# An antibody Fv against the helical surface of Coil containing protein

The surface of Coil containing protein that the binder covers is mostly helical, with a few loop residues, and mixes charged side chains with aromatic and aliphatic ones.

Target sequence: MTNTNYEAWRSELSKIQTRIDELDEAFWSKYCDGEIEYTEEQFQEAEAAHMIERRKIVEELEAHARNAPAICA

Starting Fv: VH: QVQLVQSGAEVKKPGASVKVSCKASGYTSKYMAINWMRQAPGQGLEWMGWIRSLFDQTTYADKFQGRVTFTLDTSISTAYMELSRLRSDDTAVYYCARAGRYTARDLHYWGQGTLVTVSS VL: DVVMTQSPLSLPVTLGQPASISCRSSQSLLDSEGSVEHHWYLQKPGQSPQLLIYLGVMKFSGVPDRFSGSGSGTDFTLKISRVEAEDVGVYYCMQSTLYPTTFGQGTKLEIK

Here is the predicted structure of the unmutated complex.
């Protein structure tokens, strides 16, 4: 019974973690492995925007982690 | 699969320079971002700075500014750290570390370390 | 520079018992304009550091479920629910949001 709640919580934590990975893959593949041209200023603006969006997902992760079932045992 | 292999231990005299290499393998991306740390015997970790392949961007910790140089040779996936005007308190294990593919800030993969001993 | 202060610096623990390590930053990491980057590493005897927890809460691949990270702002905690012999080593917290990147002093975990 308690394992089911913990497993559901852990599964959701993993999904949030995957969203961070997917956001990072999309951004870095575009700028590191892609064929687009950009100036350093354009990249700096894009990186700043990326980090803002990334932080939103990290905050979701942190909030979800705080709601962990108290019964880790 | 991802692996960072550093050059071997070095013994140097005060005033000399040392150049440590860090070869990365197991990657599919051309992007490189390498952090350098050191750890004196029995002490904690100290960040020295980092370098990335985009726009040849480097940042050196203030303590090492003017004495350390980071370079990259992306054609062989190798980073270099050169520390000059060595002193006995530069004796340490030097580490390279790479972030996950996507950032330069969360050091996912570390080299095995390179002991640099500075003694007369 | 952001000072990362770990407590305790020495942590003897009986096998199978929980352990908790605190890391406090001298400046709030919540006020940065970039991502909040707080990480935990373990350096086992004779080895390089290895990542345990990144972004305060995310377990790195292969890290056992008994490890967890929490906290925000200035206060971060690493917990081990049941200490095993392989957990021996020095634990470091790190922040990389604010220049320069800084580490805590380390917490030496030992089996008593």
């Amino acid at each position: 019974m308690t394992n089911t709640n913990y497993e559901a919580w852990r599964s959701e934590l993993s999904k949030i973690q995957t969203r961070i990975d997917e956001l990072d893959e999309a951004f870095w593949s575009k700028y590191c492995d892609g064929e687009i041209e950009y100036t350093e200023e354009q990249f700096q603006e894009a990186e700043a925007a990326h980090m803002i969006e990334r932080r939103k997902i990290v905050e979701e992760l942190e909030a979800h982690a705080r709601n962990a079932p108290a019964i880790c045992a | 699969q991802v692996q960072l292999v550093q050059s071997g231990a070095e013994v140097k005299k005060p005033g000399a320079s040392v150049k440590v290499s860090c070869k990365a393998s197991g990657y599919t991306s051309k992007y490189m971002a390498i952090n350098w740390m050191r750890q004196a015997p029995g002490q904690g970790l100290e960040w020295m700075g980092w370098i990335r392949s985009l726009f040849d961007q480097t940042t050196y910790a203030d303590k090492f500014q003017g004495r350390v140089t980071f370079t990259l040779d992306t054609s062989i996936s190798t980073a270099y750290m050169e520390l000059s005007r060595l002193r006995s308190d530069d004796t340490a294990v030097y580490y390279c570390a790479r972030a996950g593919r996507y950032t330069a800030r969360d050091l996912h993969y570390w080299g095995q370390g390179t002991l640099v001993t500075v003694s007369s | 520079d952001v000072v990362m202060t770990q407590s305790p610096l020495s942590l003897p623990v009986t096998l199978g018992q929980p352990a908790s390590i605190s890391c406090r930053s001298s400046q709030s990491l919540l006020d940065s304009e970039g991502s909040v980057e707080h990480h935990w590493y373990l350096q086992k005897p004779g080895q390089s550091p290895q990542l345990l927890i990144y972004l305060g809460v995310m377990k790195f691949s292969g890290v056992p479920d008994r490890f967890s990270g929490s906290g925000s702002g200035t206060d971060f905690t690493l917990k081990i629910s049941r200490v095993e012999a392989e957990d021996v080593g020095v634990y470091y917290c790190m922040q990389s949001t604010l220049y320069p990147t800084t580490f805590g002093q380390g917490t030496k975990l030992e089996i008593k």

Binder residues are labelled heavy or light, and numbering is sequential along each chain rather than by an antibody scheme. Every structure here is predicted, and every binding outcome is inferred from those structures, not measured. Each design is built on and compared with the parent sequence, the best found so far. The starting Fv has no reliable placement on the target.

## Heavy loops H1 and H3 and light loops L1 and L2

The first design combines heavy Y31F, heavy Y102L and light G34N, and scores level with the starting sequence, which is kept. Neither Fv docks convincingly, so there are no contacts to interpret.

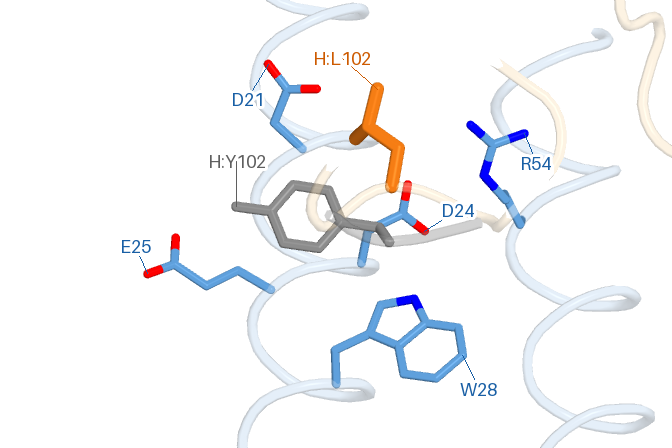
Heavy Y102L with target D21, D24, E25, W28 and R54; close-ups show the old side chain in gray, the new in orange and target residues in blue. These views use one predicted model apiece and draw its polar contacts as dashes; the description keeps to bonds found in a majority of the models.

Heavy Y31S, light L29P and light G56T together are predicted to be beneficial, and this design becomes the parent sequence. A defined pose emerges: heavy S31 rests against target C32, light P29 grazes target R55, and light T56 hydrogen-bonds to target E62. Threonine offers a hydroxyl that glycine lacks, a plausible advantage beside a carboxylate, although no change is tested alone here.

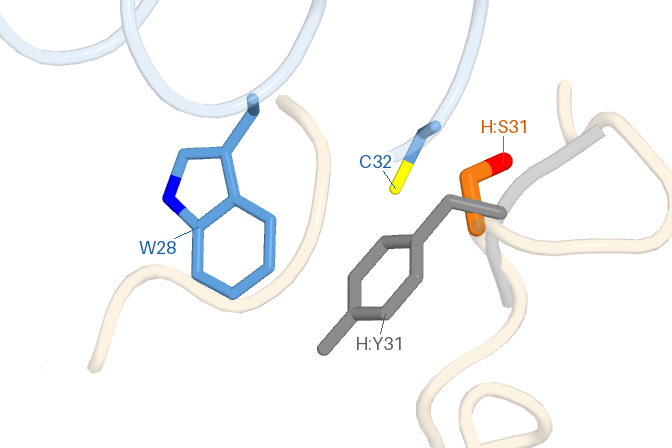
Heavy Y31S with target W28 and C32.

Heavy K30F with heavy Y102L scores far below the parent sequence. Both original residues contact target C32, and the tyrosine also lies against target W28 and hydrogen-bonds to target D33. The variant cannot be placed reliably. Leucine lacks both ring and hydroxyl, but the lysine's replacement may contribute too.

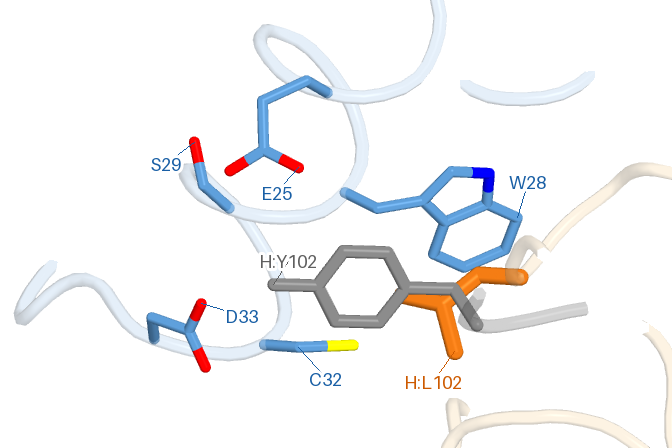
Heavy Y102L, laid onto the parent's pose, with target E25, W28, S29, C32 and D33.

A design carrying heavy Y102R, light L30V and light S35T is expected to be a weaker binder. Its pose is again uncertain. The two original light residues only brush the helix around target R55, so the loss of the more engaged heavy Y102 is the likelier cause.

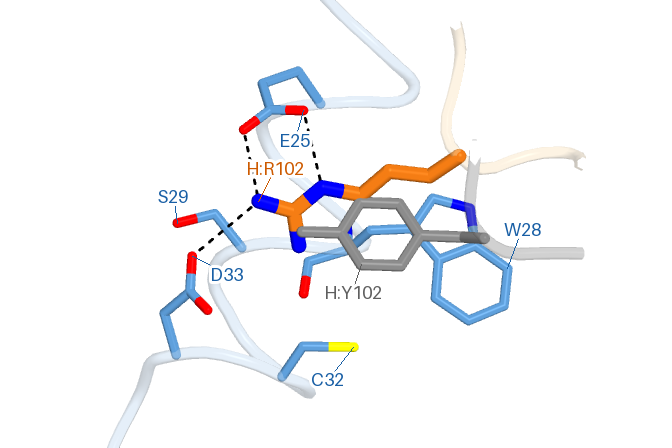
Heavy Y102R with target E25, W28, S29, C32 and D33.

Light S35F paired with light M58Q is predicted to be harmful. In the parent sequence, light S35 skims the target and light M58 lies against target L13, Q17 and L61; the variant has no dependable pose. Phenylalanine may crowd the helix, or glutamine may be too polar for the leucine patch.

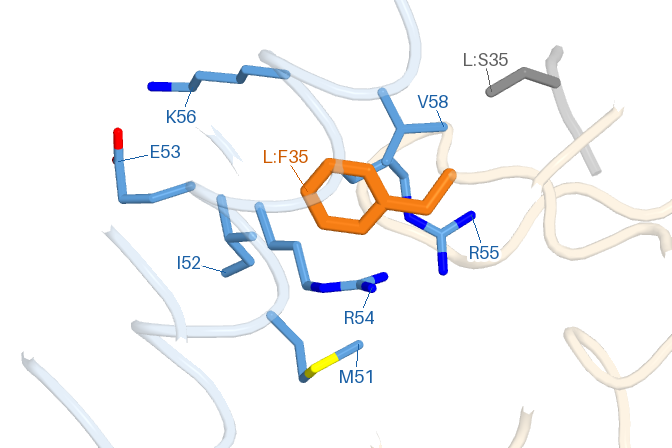
Light S35F, laid onto the parent's pose, with target M51 through K56 and V58.

Heavy S31Y, a single reversion, is predicted to be neutral, and serine stays. Tyrosine touches target C32 just as serine does, although heavy K30 loses target C32 and heavy L54 loses target Y38. The earlier gain therefore probably comes from light L29P, light G56T or both.

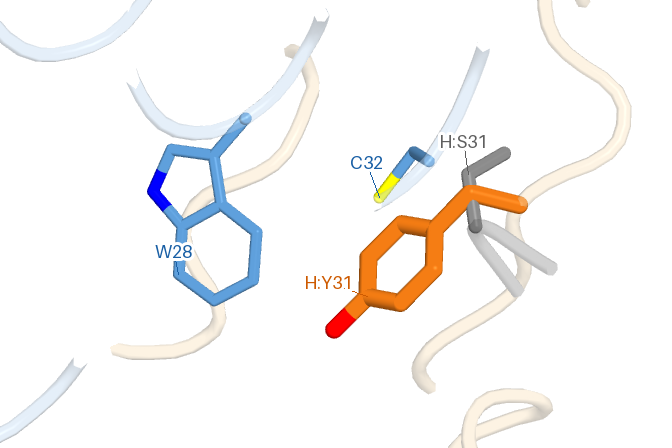
Heavy S31Y with target W28 and C32.

## The end of L1 and the tip of H2

Light H38R is predicted to be advantageous and is carried forward. Histidine has no consistent partner, whereas arginine forms a salt bridge with target E62, and a backbone hydrogen bond appears between light G71 and target R66. The gain belongs to this change alone, probably because the longer, positively charged side chain reaches a carboxylate that histidine cannot.

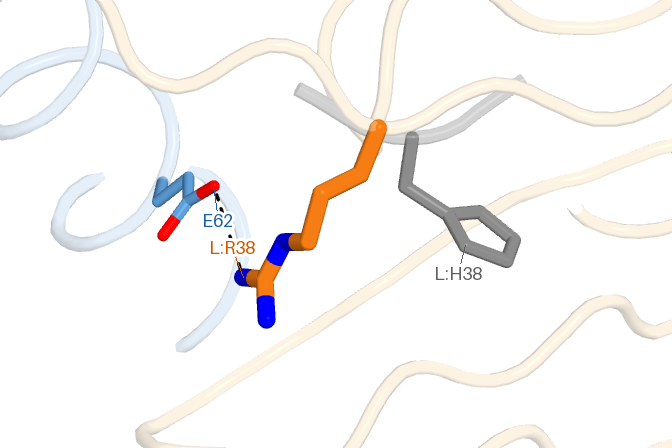
Light H38R with target E62.

Heavy F55V, also tested alone, is predicted to be severely damaging. The phenylalanine spreads across target Y38, T39, E40 and F43, where a loop enters a helix. With valine, the Fv no longer docks convincingly, suggesting that a short, branched side chain cannot cover this partly aromatic patch.

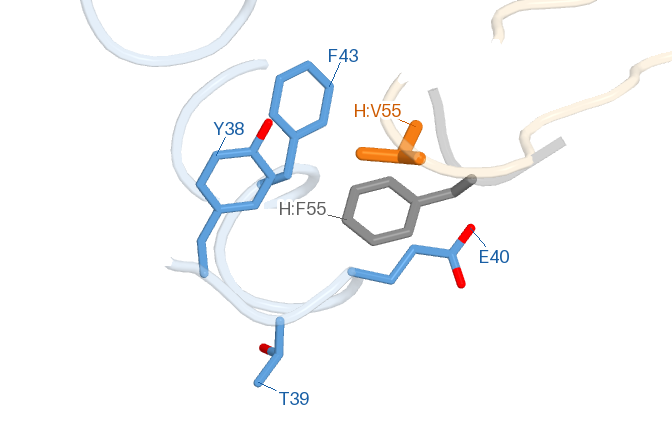
Heavy F55V with target Y38, T39, E40 and F43.

With heavy L54I and light E37W, the design scores far below the parent sequence. Isoleucine retains target Y38 and F43 and adds target W28. Tryptophan leans on target R54 but cannot reproduce the glutamate's salt bridge to it. Nearby, light L55 trades target I20 and R54 for L61. Losing the charge pair seems the likelier explanation, though the changes are not separated.

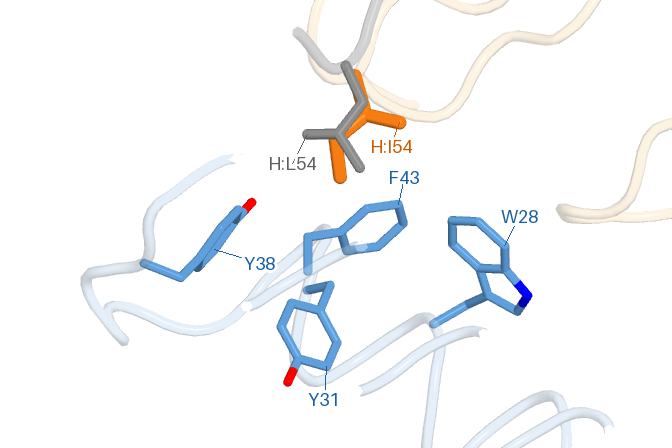
Heavy L54I with target W28, Y31, Y38 and F43.

Combining heavy F55R and heavy T103D is predicted to be deleterious. Arginine keeps the phenylalanine's partners except target T39 and gains a salt bridge to target E40, while aspartate, like threonine, touches target W28. Across the interface, however, light S32 and S35 lose their hydrogen bonds to target R55 and R54, respectively. A new salt bridge thus does not guarantee a better design.

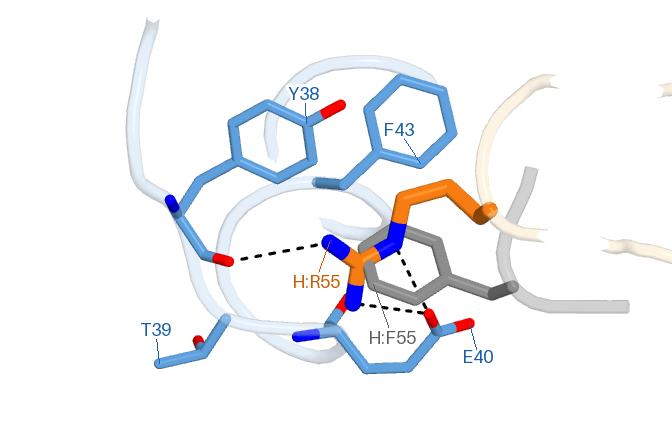
Heavy F55R with target Y38, T39, E40 and F43.

## L2 and the heavy loops around target W28

Heavy S29D with light M58L scores above the parent sequence and replaces it. Heavy position 29 has no steady contact before or after, and leucine meets target Q17 and L61 as methionine does. Elsewhere, heavy S31 gains target W28, light E33 gains target I52, and heavy Y102 leaves target C32. The contacts at the changed positions do not explain the improvement.

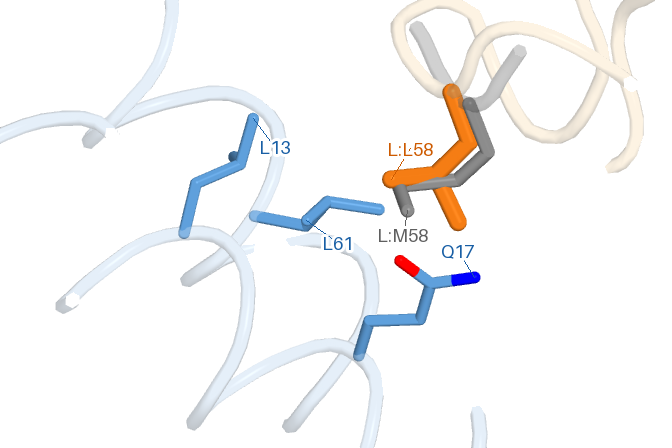
Light M58L with target L13, Q17 and L61.

The design with heavy R52M, heavy R105K and light T56V is expected to be a much weaker binder. Heavy position 52 exchanges its salt bridge to target E47 for contact with target W28, and heavy position 105 lets go of target M51. Valine, shaped like threonine but without the hydroxyl, loses both the hydrogen bond and the packing with target E62. The pose shifts, and any of these losses could be responsible.

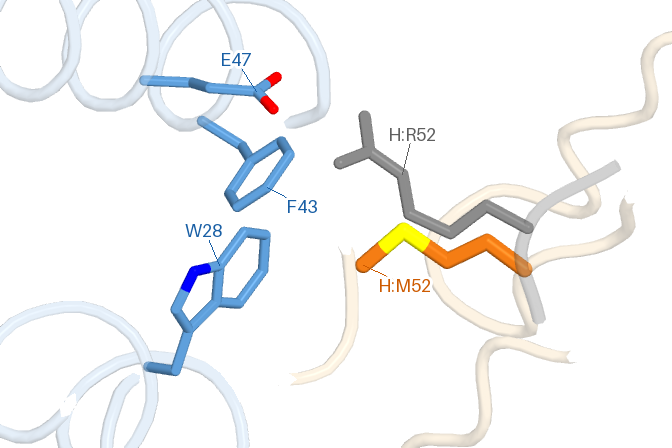
Heavy R52M with target W28, F43 and E47.

Heavy D29N, heavy R101F and light S35G are together predicted to be very harmful. Asparagine reaches target W28, but the arginine's salt bridge to target D33 gives way to a nonpolar ring against acidic target D24 and E25. Glycine loses the serine's hydrogen bonds to target R54 and the backbone of target M51, and heavy Y102 parts from target E25. The new contacts apparently cannot offset these polar losses.

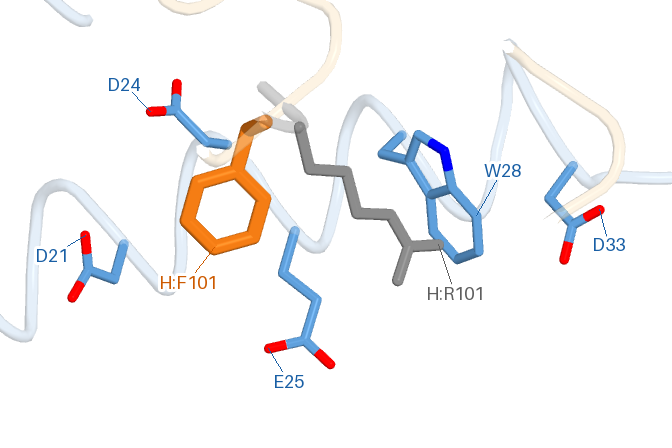
Heavy R101F with target D21, D24, E25, W28 and D33.

## The flanks of H1, L1 and H2

Heavy A33L with light V36A scores below the parent sequence. Heavy position 33 remains without a steady partner, and light position 36 only grazes target V58 and E62 either way. Heavy S31 loses target W28, and a backbone hydrogen bond to target R55 passes from light G34 to light L30. The effect may be indirect, through loop shape.

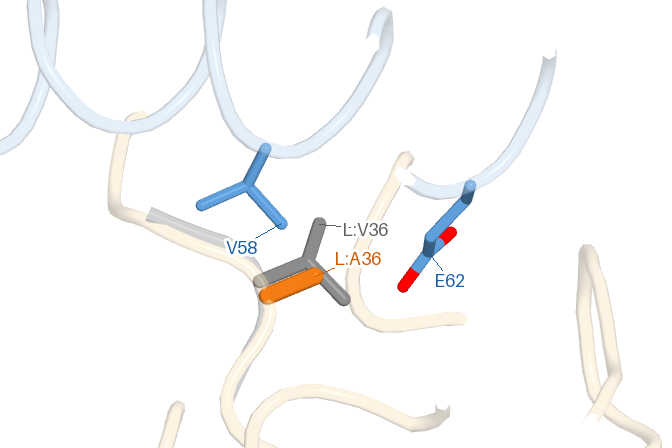
Light V36A with target V58 and E62.

The combination of heavy D29L, S31K and R52P is predicted to be strongly deleterious. Heavy position 29 still lacks a steady contact, and lysine swaps the serine's contact with target W28 for a salt bridge to target D33. Proline removes the bridge to target E47 and may distort H2, while hydrogen bonds to target E25 and R55 also vanish. Both designs replacing heavy R52 fare much worse, although neither isolates it.

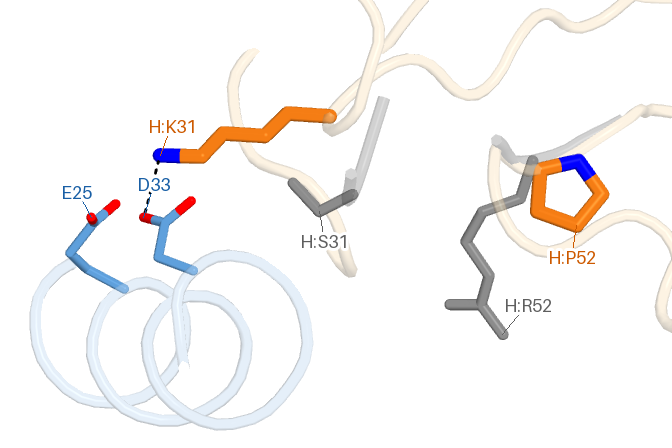
Heavy S31K and R52P with target E25 and D33, the parent binder laid onto the new pose.

## The interface as a whole

The best design carries heavy S29D and Y31S with light L29P, H38R, G56T and M58L. It scores far above the starting Fv, and its interface is predicted with moderate confidence.

Final Fv: VH: QVQLVQSGAEVKKPGASVKVSCKASGYTDKSMAINWMRQAPGQGLEWMGWIRSLFDQTTYADKFQGRVTFTLDTSISTAYMELSRLRSDDTAVYYCARAGRYTARDLHYWGQGTLVTVSS VL: DVVMTQSPLSLPVTLGQPASISCRSSQSPLDSEGSVERHWYLQKPGQSPQLLIYLTVLKFSGVPDRFSGSGSGTDFTLKISRVEAEDVGVYYCMQSTLYPTTFGQGTKLEIK

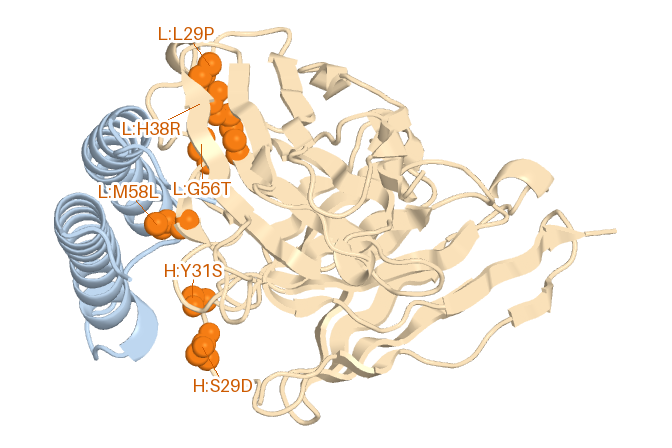
The final complex, with the target in pale blue, the binder in pale orange and side chains that differ from the start as orange spheres.

The predictions favor complementary charges alongside well-covered hydrophobic patches. Single changes give the clearest support for arginine at light 38, facing target E62, and for a large side chain such as phenylalanine at heavy 55, against target Y38 and F43.

Combined changes suggest keeping heavy R52 and R101 opposite target E47 and D33, light E37 opposite target R54, and heavy R105 against target M51. They also favor hydroxyl-bearing residues: heavy Y102 by target E25 and W28, light S35 by target R54, and light T56 by target E62. Aliphatic light L55, V57 and L58 cover the patch formed by target I20, V58, L61 and A65.

The predictions disfavor shrinking heavy F55, replacing paired charges with nonpolar side chains, and giving up established hydrogen bonds, even when new contacts appear in exchange.